Q: The target is the putative Se/S carrier protein-like domain-containing protein from Oscillospiraceae: MKKTYIAMTSITYAYKAKTLFERNGIHCDVIRTPKNLGSGCGYSVAVRASSEQALALLDKHNIPHKSSYEI

The starting antibody Fv is: VH: DVQLQESGPGLVKPSQSLSLTCTVTGYSITSANWWNWIRQFPGNKLEWMGYISAGGSTYYNPSLKSRISITRDTSKNQFFLQLNSVTTEDTATYYCAILDQTKDYWGQGTLVTVSA VL: DIVLTQSPTIMSVSPGEKVTLTCSASSSVSSSDLYWYQQKPGSSPKVWIYSASKLASGVPARFSGSGSGTSYSLTISSMEAEDAASYFCLQDYSYPLTFGGGTKLELK

The predicted pose of the binder on its target:
Amino acid sequence: MKKTYIAMTSITYAYKAKTLFERNGIHCDVIRTPKNLGSGCGYSVAVRASSEQALALLDKHNIPHKSSYEI
Amino acid sequence: DVQLQESGPGLVKPSQSLSLTCTVTGYSITSANWWNWIRQFPGNKLEWMGYISAGGSTYYNPSLKSRISITRDTSKNQFFLQLNSVTTEDTATYYCAILDQTKDYWGQGTLVTVSA
Amino acid sequence: DIVLTQSPTIMSVSPGEKVTLTCSASSSVSSSDLYWYQQKPGSSPKVWIYSASKLASGVPARFSGSGSGTSYSLTISSMEAEDAASYFCLQDYSYPLTFGGGTKLELK
């Protein structure tokens, strides 16, 4: 299953995103943005879904986000 | 380099709880990844039991219903398996693991026998 | 649950022969989420092939993987003694993660 990292605008929105993903049966996690991928103090969600699926769900529910990276 | 090692009692009586520890060195369990428990039965069948995420969220195999609990102690860099109400069918080798796409990290495994 | 079926349970092969191991899924699996593991006695499983066809680091070039949908295979072009092991397929397409029952590959 694809793993997508999505930088979030705040920790509050990171946890809102987590709640949304879990309600839709998508495994996810709130982590600190890895130092080598960001500015260091932010929060990201790690999502077990494609970036297309994950971002579409966030956008549908008006949860703001920053850049994403799929692996 | 990342190393995982299972520990715990090798013998458990039926109806009791099975409790195991995975000790992780070389990487923080809160940094990233999903930290898995997997067991291998006599006859070699493998079963994914569940995982705990770096943020502490848990996800379980439905086949284990409400018998399974995965927890952690981040100050010791350890995560734990508890399986309640065990029977002889729970006799297996238990592994902790990171299942990453190109490279996995597995412990050596620990045999747990459920016997009167 | 997606059931992965591997048959036969045991296969005996002479050195130098071509080996094909199969893994059938009860419903379609993305090839990017299909893995093969090798396990020798006394050791934990090791990822051998990922994304159905990509060799893990250190895996000899005589190994290959192929397939899509519900049918996947692992091939050894020429059997070597060190290839005797159990081989498992794994899907990480849908939860729970599921393994095939394994094929024990023996040197004849």
């Amino acid at each position: 299953m694809k793993k997508t990292y999505i930088a979030m605008t705040s920790i509050t929105y990171a946890y809102k995103a987590k709640t949304l993903f879990e309600r839709n049966g998508i495994h996810c996690d709130v982590i600190r943005t890895p130092k080598n991928l960001g500015s260091g103090c932010g929060y990201s969600v790690a999502v077990r879904a494609s970036s297309e699926q994950a971002l579409a769900l966030l956008d549908k529910h008006n949860i703001p986000h920053k850049s994403s990276y799929e692996i | 380099d990342v190393q995982l090692q299972e520990s715990g009692p090798g013998l458990v009586k039926p109806s009791q709880s099975l409790s195991l520890t995975c000790t992780v060195t070389g990487y923080s369990i809160t940094s990233a990844n999903w930290w898995n428990w997997i067991r291998q039965f006599p006859g070699n069948k493998l079963e994914w039991m569940g995982y705990i995420s770096a943020g502490g969220s848990t996800y379980y195999n439905p086949s284990l219903k409400s018998r399974i609990s995965i927890t952690r102690d981040t100050s010791k860099n350890q995560f734990f398996l508890q399986l309640n109400s065990v029977t002889t069918e729970d006799t297996a080798t238990y592994y902790c693991a990171i299942l990453d796409q190109t490279k996995d990290y597995w412990g050596q495994g620990t045999l747990v026998t459920v016997s009167a | 649950d997606i059931v992965l079926t591997q048959s036969p349970t045991i296969m005996s092969v002479s050195p130098g022969e071509k080996v094909t191991l199969t893994c059938s899924a009860s419903s379609s699996v993305s090839s990017s989420d299909l893995y093969w593991y090798q396990q020798k006695p006394g050791s934990s499983p090791k990822v051998w092939i990922y994304s159905a066809s990509k060799l893990a680091s250190g895996v000899p070039a005589r190994f290959s993987g192929s397939g899509s949908g519900t049918s996947y295979s692992l091939t050894i072009s020429s059997m070597e003694a060190e290839d005797a092991a159990s081989y498992f397929c794994l899907q990480d397409y849908s939860y729970p993660l599921t393994f095939g029952g394994g094929t024990k590959l023996e040197l004849k």

A: Structures and outcomes alike are computer predictions here, with nothing measured in a lab.

Q: Numbering sequentially along the heavy (HC) and light (LC) chains, the first round is HC Ser53Lys + HC Tyr59Asn. What happens?

A: HC Ser53 hydrogen-bonds to target Asp29, while HC Tyr59 rests against target His27 and bonds to Glu22 and the Cys28 backbone. This CDR-H2 pair is expected to reduce affinity, so the starting design remains the template, the best so far. No reliable pose emerges, and neither mutation can be singled out.

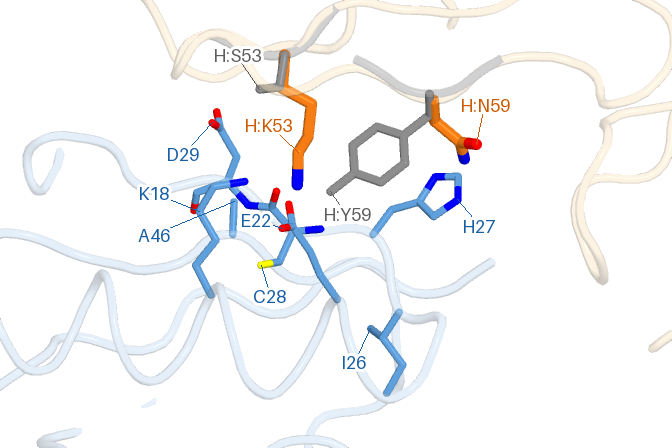
HC Ser53Lys + HC Tyr59Asn is overlaid on the earlier pose, with old side chains gray, new ones orange, and target residues including Glu22, His27 and Asp29 blue. Each close-up shows one of several predicted models, with close polar atoms joined by dashes; the description keeps to bonds found in a majority of the models.

Q: What about HC Ser53Arg alone?

A: Replacing the serine that bonds to target Asp29 is predicted to be very damaging, and the pose becomes uncertain. Although arginine complements the charge, it probably cannot fit where a small hydroxyl meets this strand.

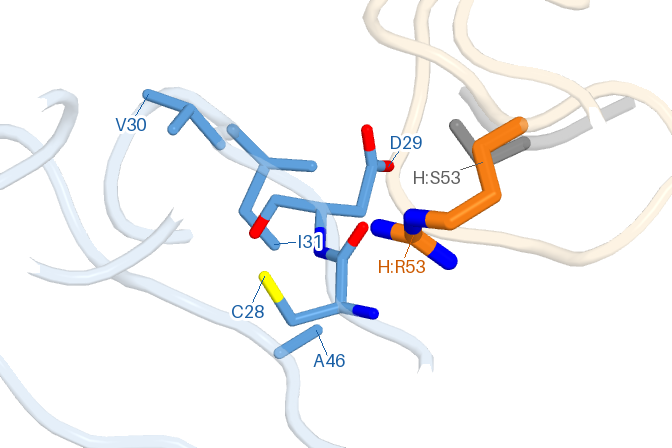
HC Ser53Arg is overlaid on the earlier pose near target Asp29 and Ile31.

Q: How does HC Asn33Asp + LC Ser32Asp fare?

A: HC Asn33, in CDR-H1, has no steady contact, and LC Ser32, in CDR-L1, grazes target Lys2. The pair is expected to enhance affinity and joins the template. HC Asp33 forms a salt bridge with target Lys3, while LC Asp32 still only brushes Lys2. HC Tyr51 releases target Arg48, and HC Tyr59 loses its bond to Glu22. Acids plausibly suit the target's basic N-terminus, though the two contributions cannot be separated.

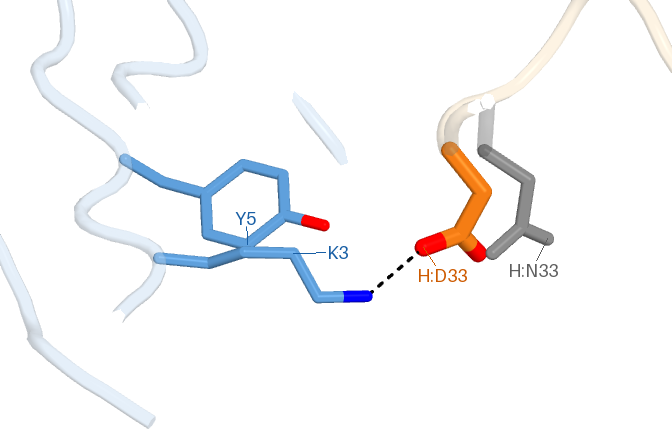
HC Asn33Asp appears with target Lys3 and Tyr5.

Q: And LC Asp92Val, in CDR-L3?

A: The aspartate pairs with target Arg48 and lies against Met1, bonding to its backbone. Valine is expected to reduce affinity sharply. No dependable pose results, likely because a nonpolar side chain cannot replace the salt bridge.

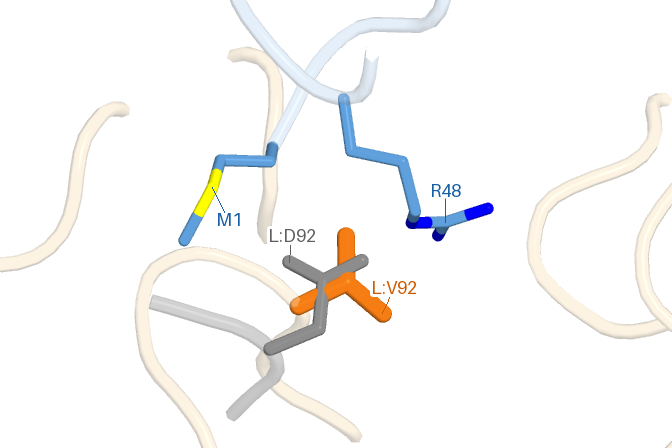
LC Asp92Val is shown with target Met1 and Arg48.

Q: What does HC Ala32Tyr do?

A: This CDR-H1 alanine lightly touches target Tyr5 and Ile31. The mutation is predicted to be highly damaging, leaving the complex unresolved. Light contact need not mean spare room, and the ring may crowd the target's strands.

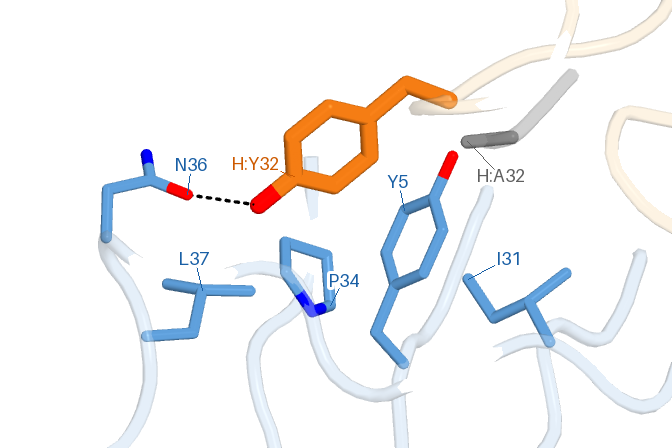
HC Ala32Tyr appears beside target Tyr5 and Ile31.

Q: What if LC Tyr95Phe removes a hydroxyl from CDR-L3?

A: The tyrosine sits against target Met1 and His27. Phenylalanine is expected to reduce affinity. It keeps His27 but loses Met1, and LC Tyr35 loses its bond to the Met1 backbone, although HC Tyr51 and HC Tyr59 gain hydrogen bonds. The hydroxyl may help organize the polar surroundings of the target's N-terminus.

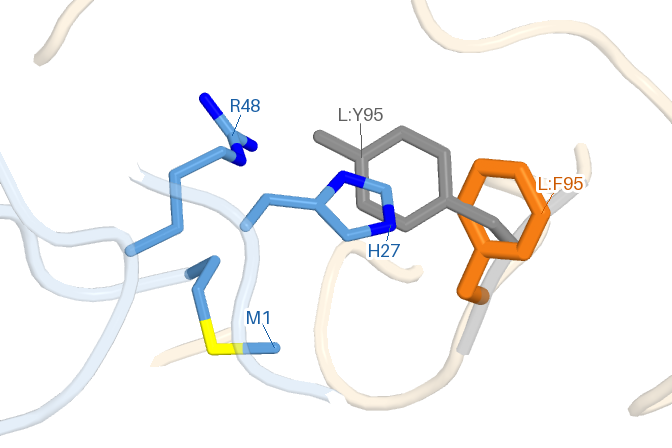
LC Tyr95Phe is drawn with target Met1, His27 and Arg48.

Q: How about LC Asp33Glu?

A: This CDR-L1 aspartate hydrogen-bonds to the backbone of target Met1. Lengthening it is predicted to be severely damaging, with no trustworthy pose. Since the charge is unchanged, reach and geometry probably matter here.

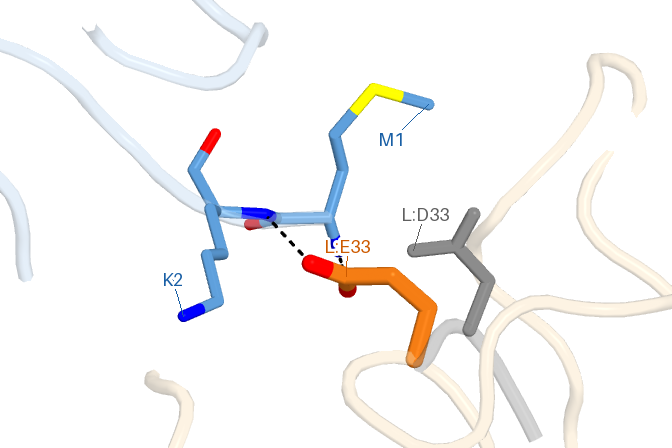
LC Asp33Glu is shown near target Met1 and Lys2.

Q: What comes of HC Gly55Glu + HC Leu99Tyr?

A: The glycine's backbone bonds to target Asp29, and the CDR-H3 leucine skims target Lys3 and Arg48. Together the mutations are expected to reduce affinity greatly, and their contacts cannot be assigned. Glutamate could repel Asp29, or tyrosine could crowd the interface.

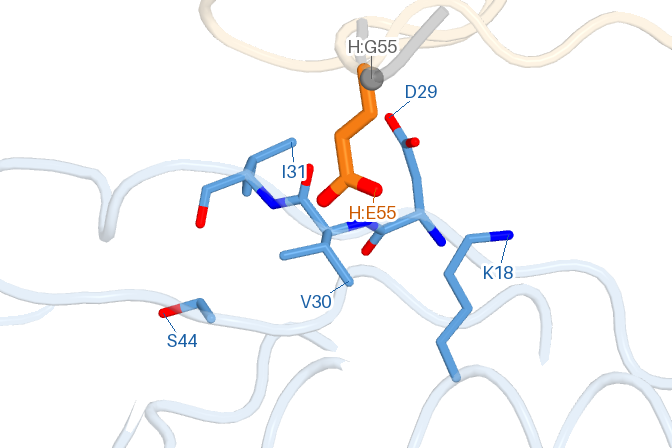
HC Gly55Glu is overlaid on the earlier pose near target Lys18 and Asp29.

Q: And HC Trp34Phe, in CDR-H1?

A: The tryptophan spreads across target Lys3, Cys28, Asp29, Ala46 and Arg48. Shrinking it is predicted to be very damaging. No clear pose remains, which suggests that a single ring cannot span the patch the indole covers.

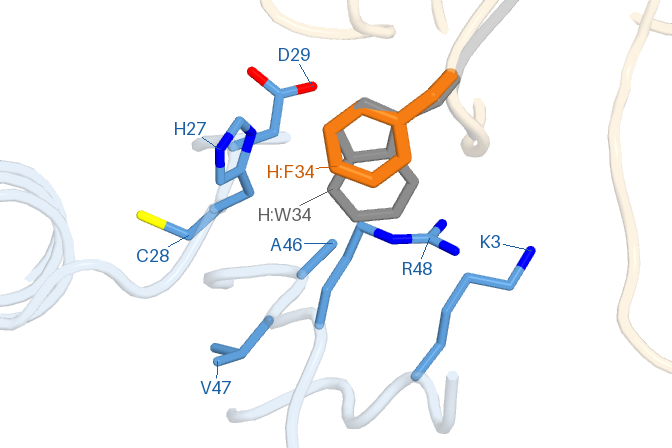
HC Trp34Phe appears with target Lys3, Asp29, Ala46 and Arg48.

Q: What happens with LC Tyr93Pro?

A: This CDR-L3 tyrosine makes only glancing contact with target Met1. Proline is predicted to be strongly advantageous and enters the template. It nestles against target Lys2 and Arg48, and HC Tyr59 gains bonds to target Lys18 and Glu22. Losses include the HC Asp100 salt bridge to Lys3 and the LC Asp33 bond to Met1. Proline may hold the loop in a shape that fits the target.

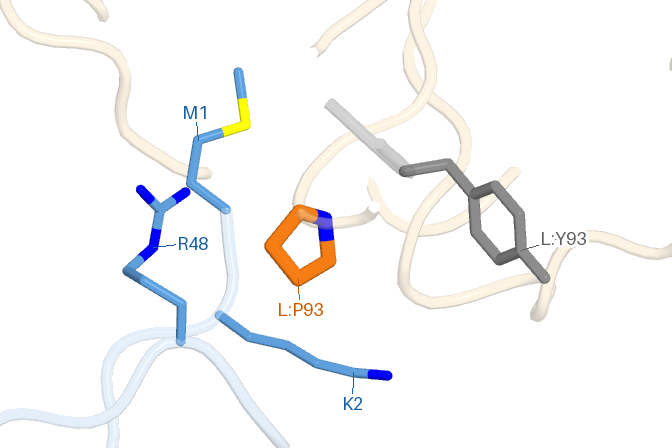
LC Tyr93Pro is drawn with target Met1, Lys2 and Arg48.

Q: How does HC Ala54Tyr compare with that template?

A: The alanine bonds to target Asp29 through its backbone. Tyrosine is expected to reduce affinity substantially, and the antibody has no settled placement. Bulk probably keeps this CDR-H2 turn from approaching Asp29.

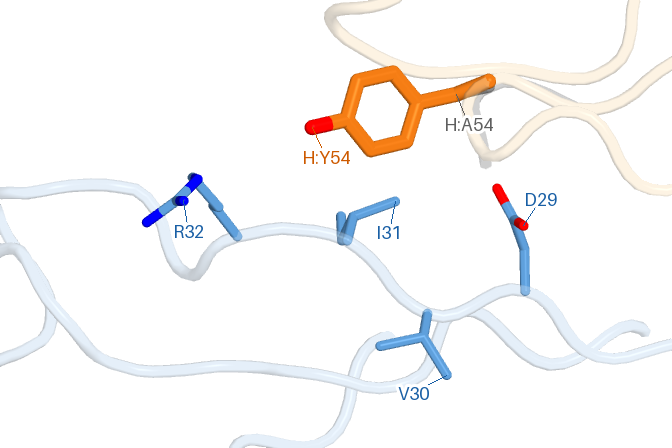
HC Ala54Tyr is overlaid on the earlier pose near target Asp29 and Ile31.

Q: What about HC Lys103Arg, in CDR-H3?

A: The lysine has no lasting contact with the target. Arginine is expected to enhance affinity and is carried forward. It makes no steady contact either, but LC Tyr95 gains a bond to target Arg48, while HC Tyr59 lets go of target Lys18 and Glu22. The effect may be indirect, and the contacts do not clearly explain it.

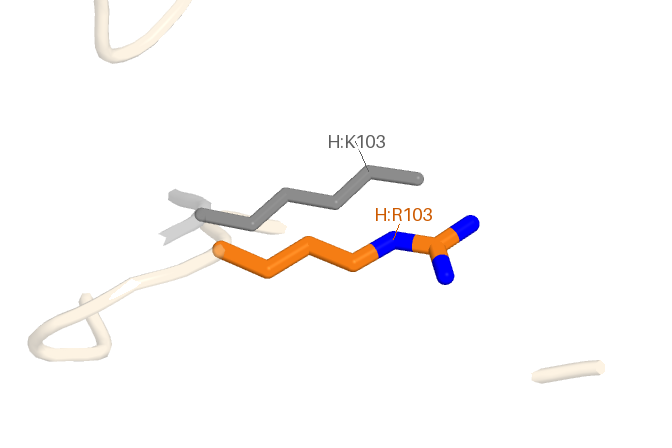
HC Lys103Arg is shown with no target residue close enough to draw.

Q: What does the round with HC Ser57Tyr + LC Tyr95Gln show?

A: The CDR-H2 serine bonds to target Lys18, and the LC tyrosine leans on target His27 and bonds to Arg48. This combination is predicted to be highly damaging and yields no reliable pose. Added bulk at the first site or a missing ring at the second could be responsible.

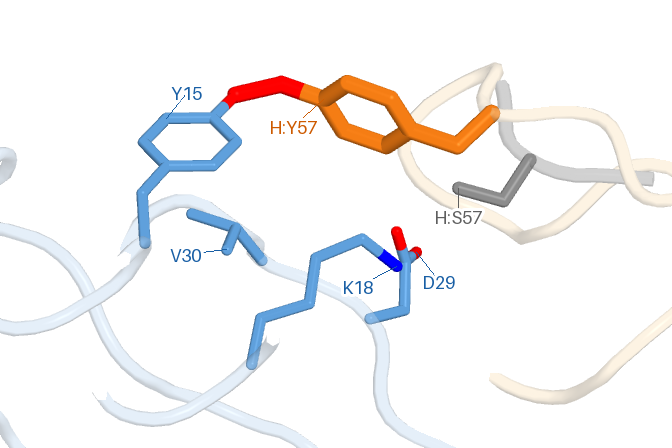
HC Ser57Tyr appears near target Tyr15, Lys18 and Asp29.

Q: And HC Trp34Gln + HC Gly55Asn?

A: The tryptophan covers target Lys3, Asp29, Ala46 and Arg48, and the glycine's backbone bonds to Asp29. Changing both is expected to reduce affinity steeply, leaving the arrangement uncertain. Loss of the indole is a plausible cause, given the phenylalanine result, but asparagine may also disturb the turn.

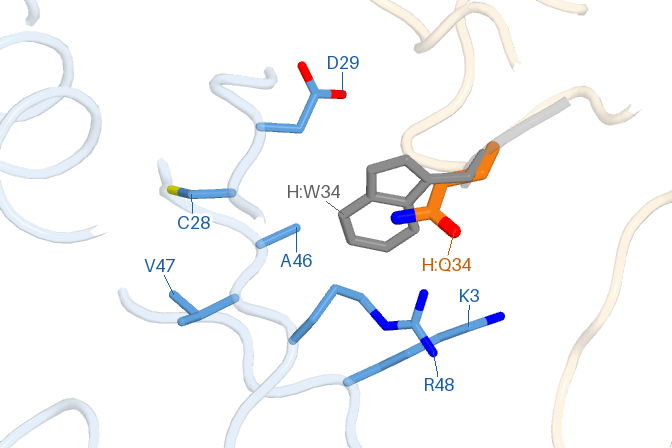
HC Trp34Gln is overlaid on the earlier pose near target Lys3, Ala46 and Arg48.

Q: How does LC Asp92Ser fare?

A: The aspartate touches target Met1 and forms a salt bridge with Arg48. Serine is predicted to be very damaging. It keeps Met1 but loses the bridge, while LC Pro93 and LC Tyr95 lose their Arg48 contacts and HC Leu99 loses its backbone bond to target Lys3. With valine also unfavorable, the negative charge seems to anchor this cluster.

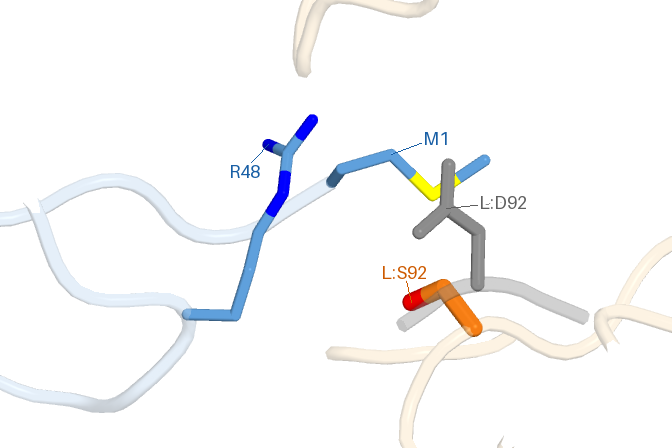
LC Asp92Ser is drawn with target Met1 and Arg48.

Q: What about LC Asp32Phe?

A: In the template, this aspartate just brushes target Met1. The swap is expected to reduce affinity greatly. Phenylalanine also only grazes Met1; HC Tyr51 replaces LC Tyr95 in bonding to target Arg48, and HC Tyr59 regains target Glu22. These contacts hardly explain so large a change, though losing an acid near the basic N-terminus may matter.

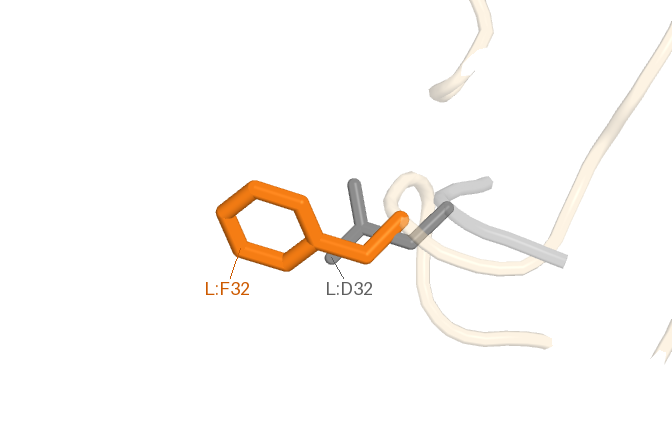
LC Asp32Phe appears with no target residue near enough to draw.

Q: What follows from HC Gly55His + LC Asp33Trp?

A: The glycine's backbone bonds to target Asp29, and the aspartate now pairs with target Lys2. The two mutations are predicted to be severely damaging, with no credible pose. Crowding at either site or the missing charge could account for it.

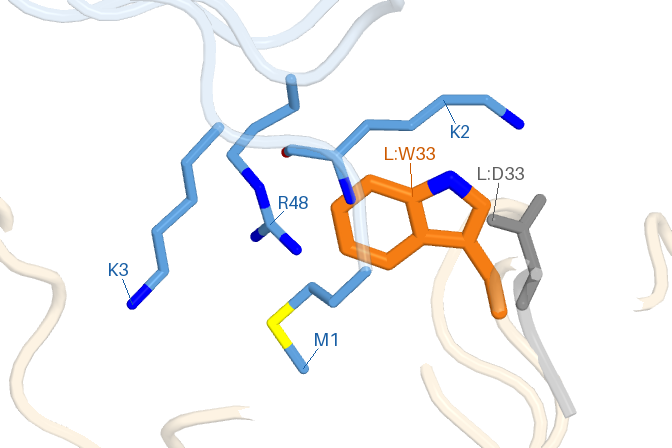
LC Asp33Trp is overlaid on the earlier pose near target Met1, Lys2 and Lys3.

Q: And HC Trp34Asp + LC Pro93Asp?

A: The tryptophan lies over target Lys3, Asp29, Ala46 and Arg48, and the proline also meets Arg48. The pair is expected to reduce affinity sharply. In a shifted pose, HC Asp34 forms salt bridges with Lys3 and Arg48, while LC Asp93 scarcely reaches target Met1. HC Asp33 and LC Asp33 lose their own bridges. The new charge pairs apparently cannot repay the lost ones and the lost packing.

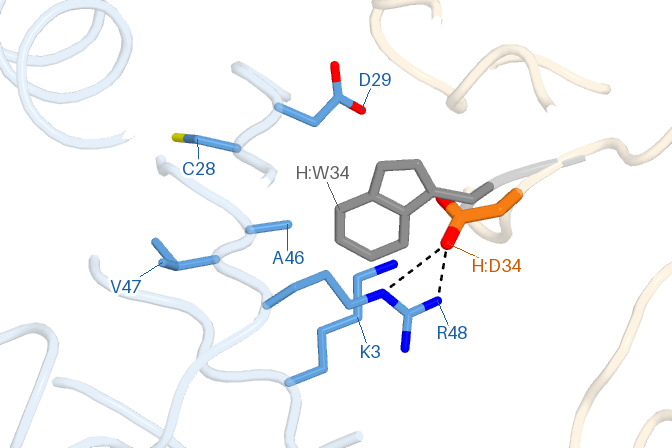
HC Trp34Asp is shown with target Lys3, Ala46 and Arg48.

Q: Which design is best overall?

A: It carries HC Asn33Asp + HC Lys103Arg + LC Ser32Asp + LC Tyr93Pro, which together are expected to enhance affinity greatly over the start, with a confidently modelled interface. Its sequence is: VH: DVQLQESGPGLVKPSQSLSLTCTVTGYSITSADWWNWIRQFPGNKLEWMGYISAGGSTYYNPSLKSRISITRDTSKNQFFLQLNSVTTEDTATYYCAILDQTRDYWGQGTLVTVSA VL: DIVLTQSPTIMSVSPGEKVTLTCSASSSVSSDDLYWYQQKPGSSPKVWIYSASKLASGVPARFSGSGSGTSYSLTISSMEAEDAASYFCLQDPSYPLTFGGGTKLELK

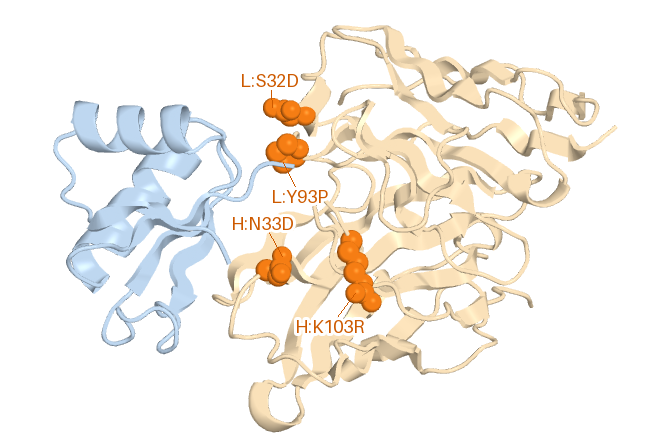
The whole final complex shows the target in pale blue and the binder in pale orange, with side chains that differ from the start as orange spheres.

Q: What does this target want from a binder?

A: The predictions favor well-placed aspartates facing its basic loops: LC Asp92 for target Arg48, LC Asp33 for Lys2, and HC Asp33 and HC Asp100 for Lys3. They also favor the broad ring of HC Trp34 across the strands, proline at LC 93 against Arg48, and tyrosine at LC 95 beside target His27. In CDR-H2, they support small residues, with HC Ser53, Ala54 and Gly55 bonding to target Asp29 and HC Ser57 to target Lys18, although positions 55 and 57 change only in paired mutations. HC Arg103 and LC Asp32 belong to the favored design without a clear explanation in their contacts.

The predictions argue against bulk at HC 32, 53 or 54, phenylalanine at LC 32, a neutral residue at LC 92, a longer acid at LC 33, and trading the tryptophan's packing for a smaller ring or extra charge.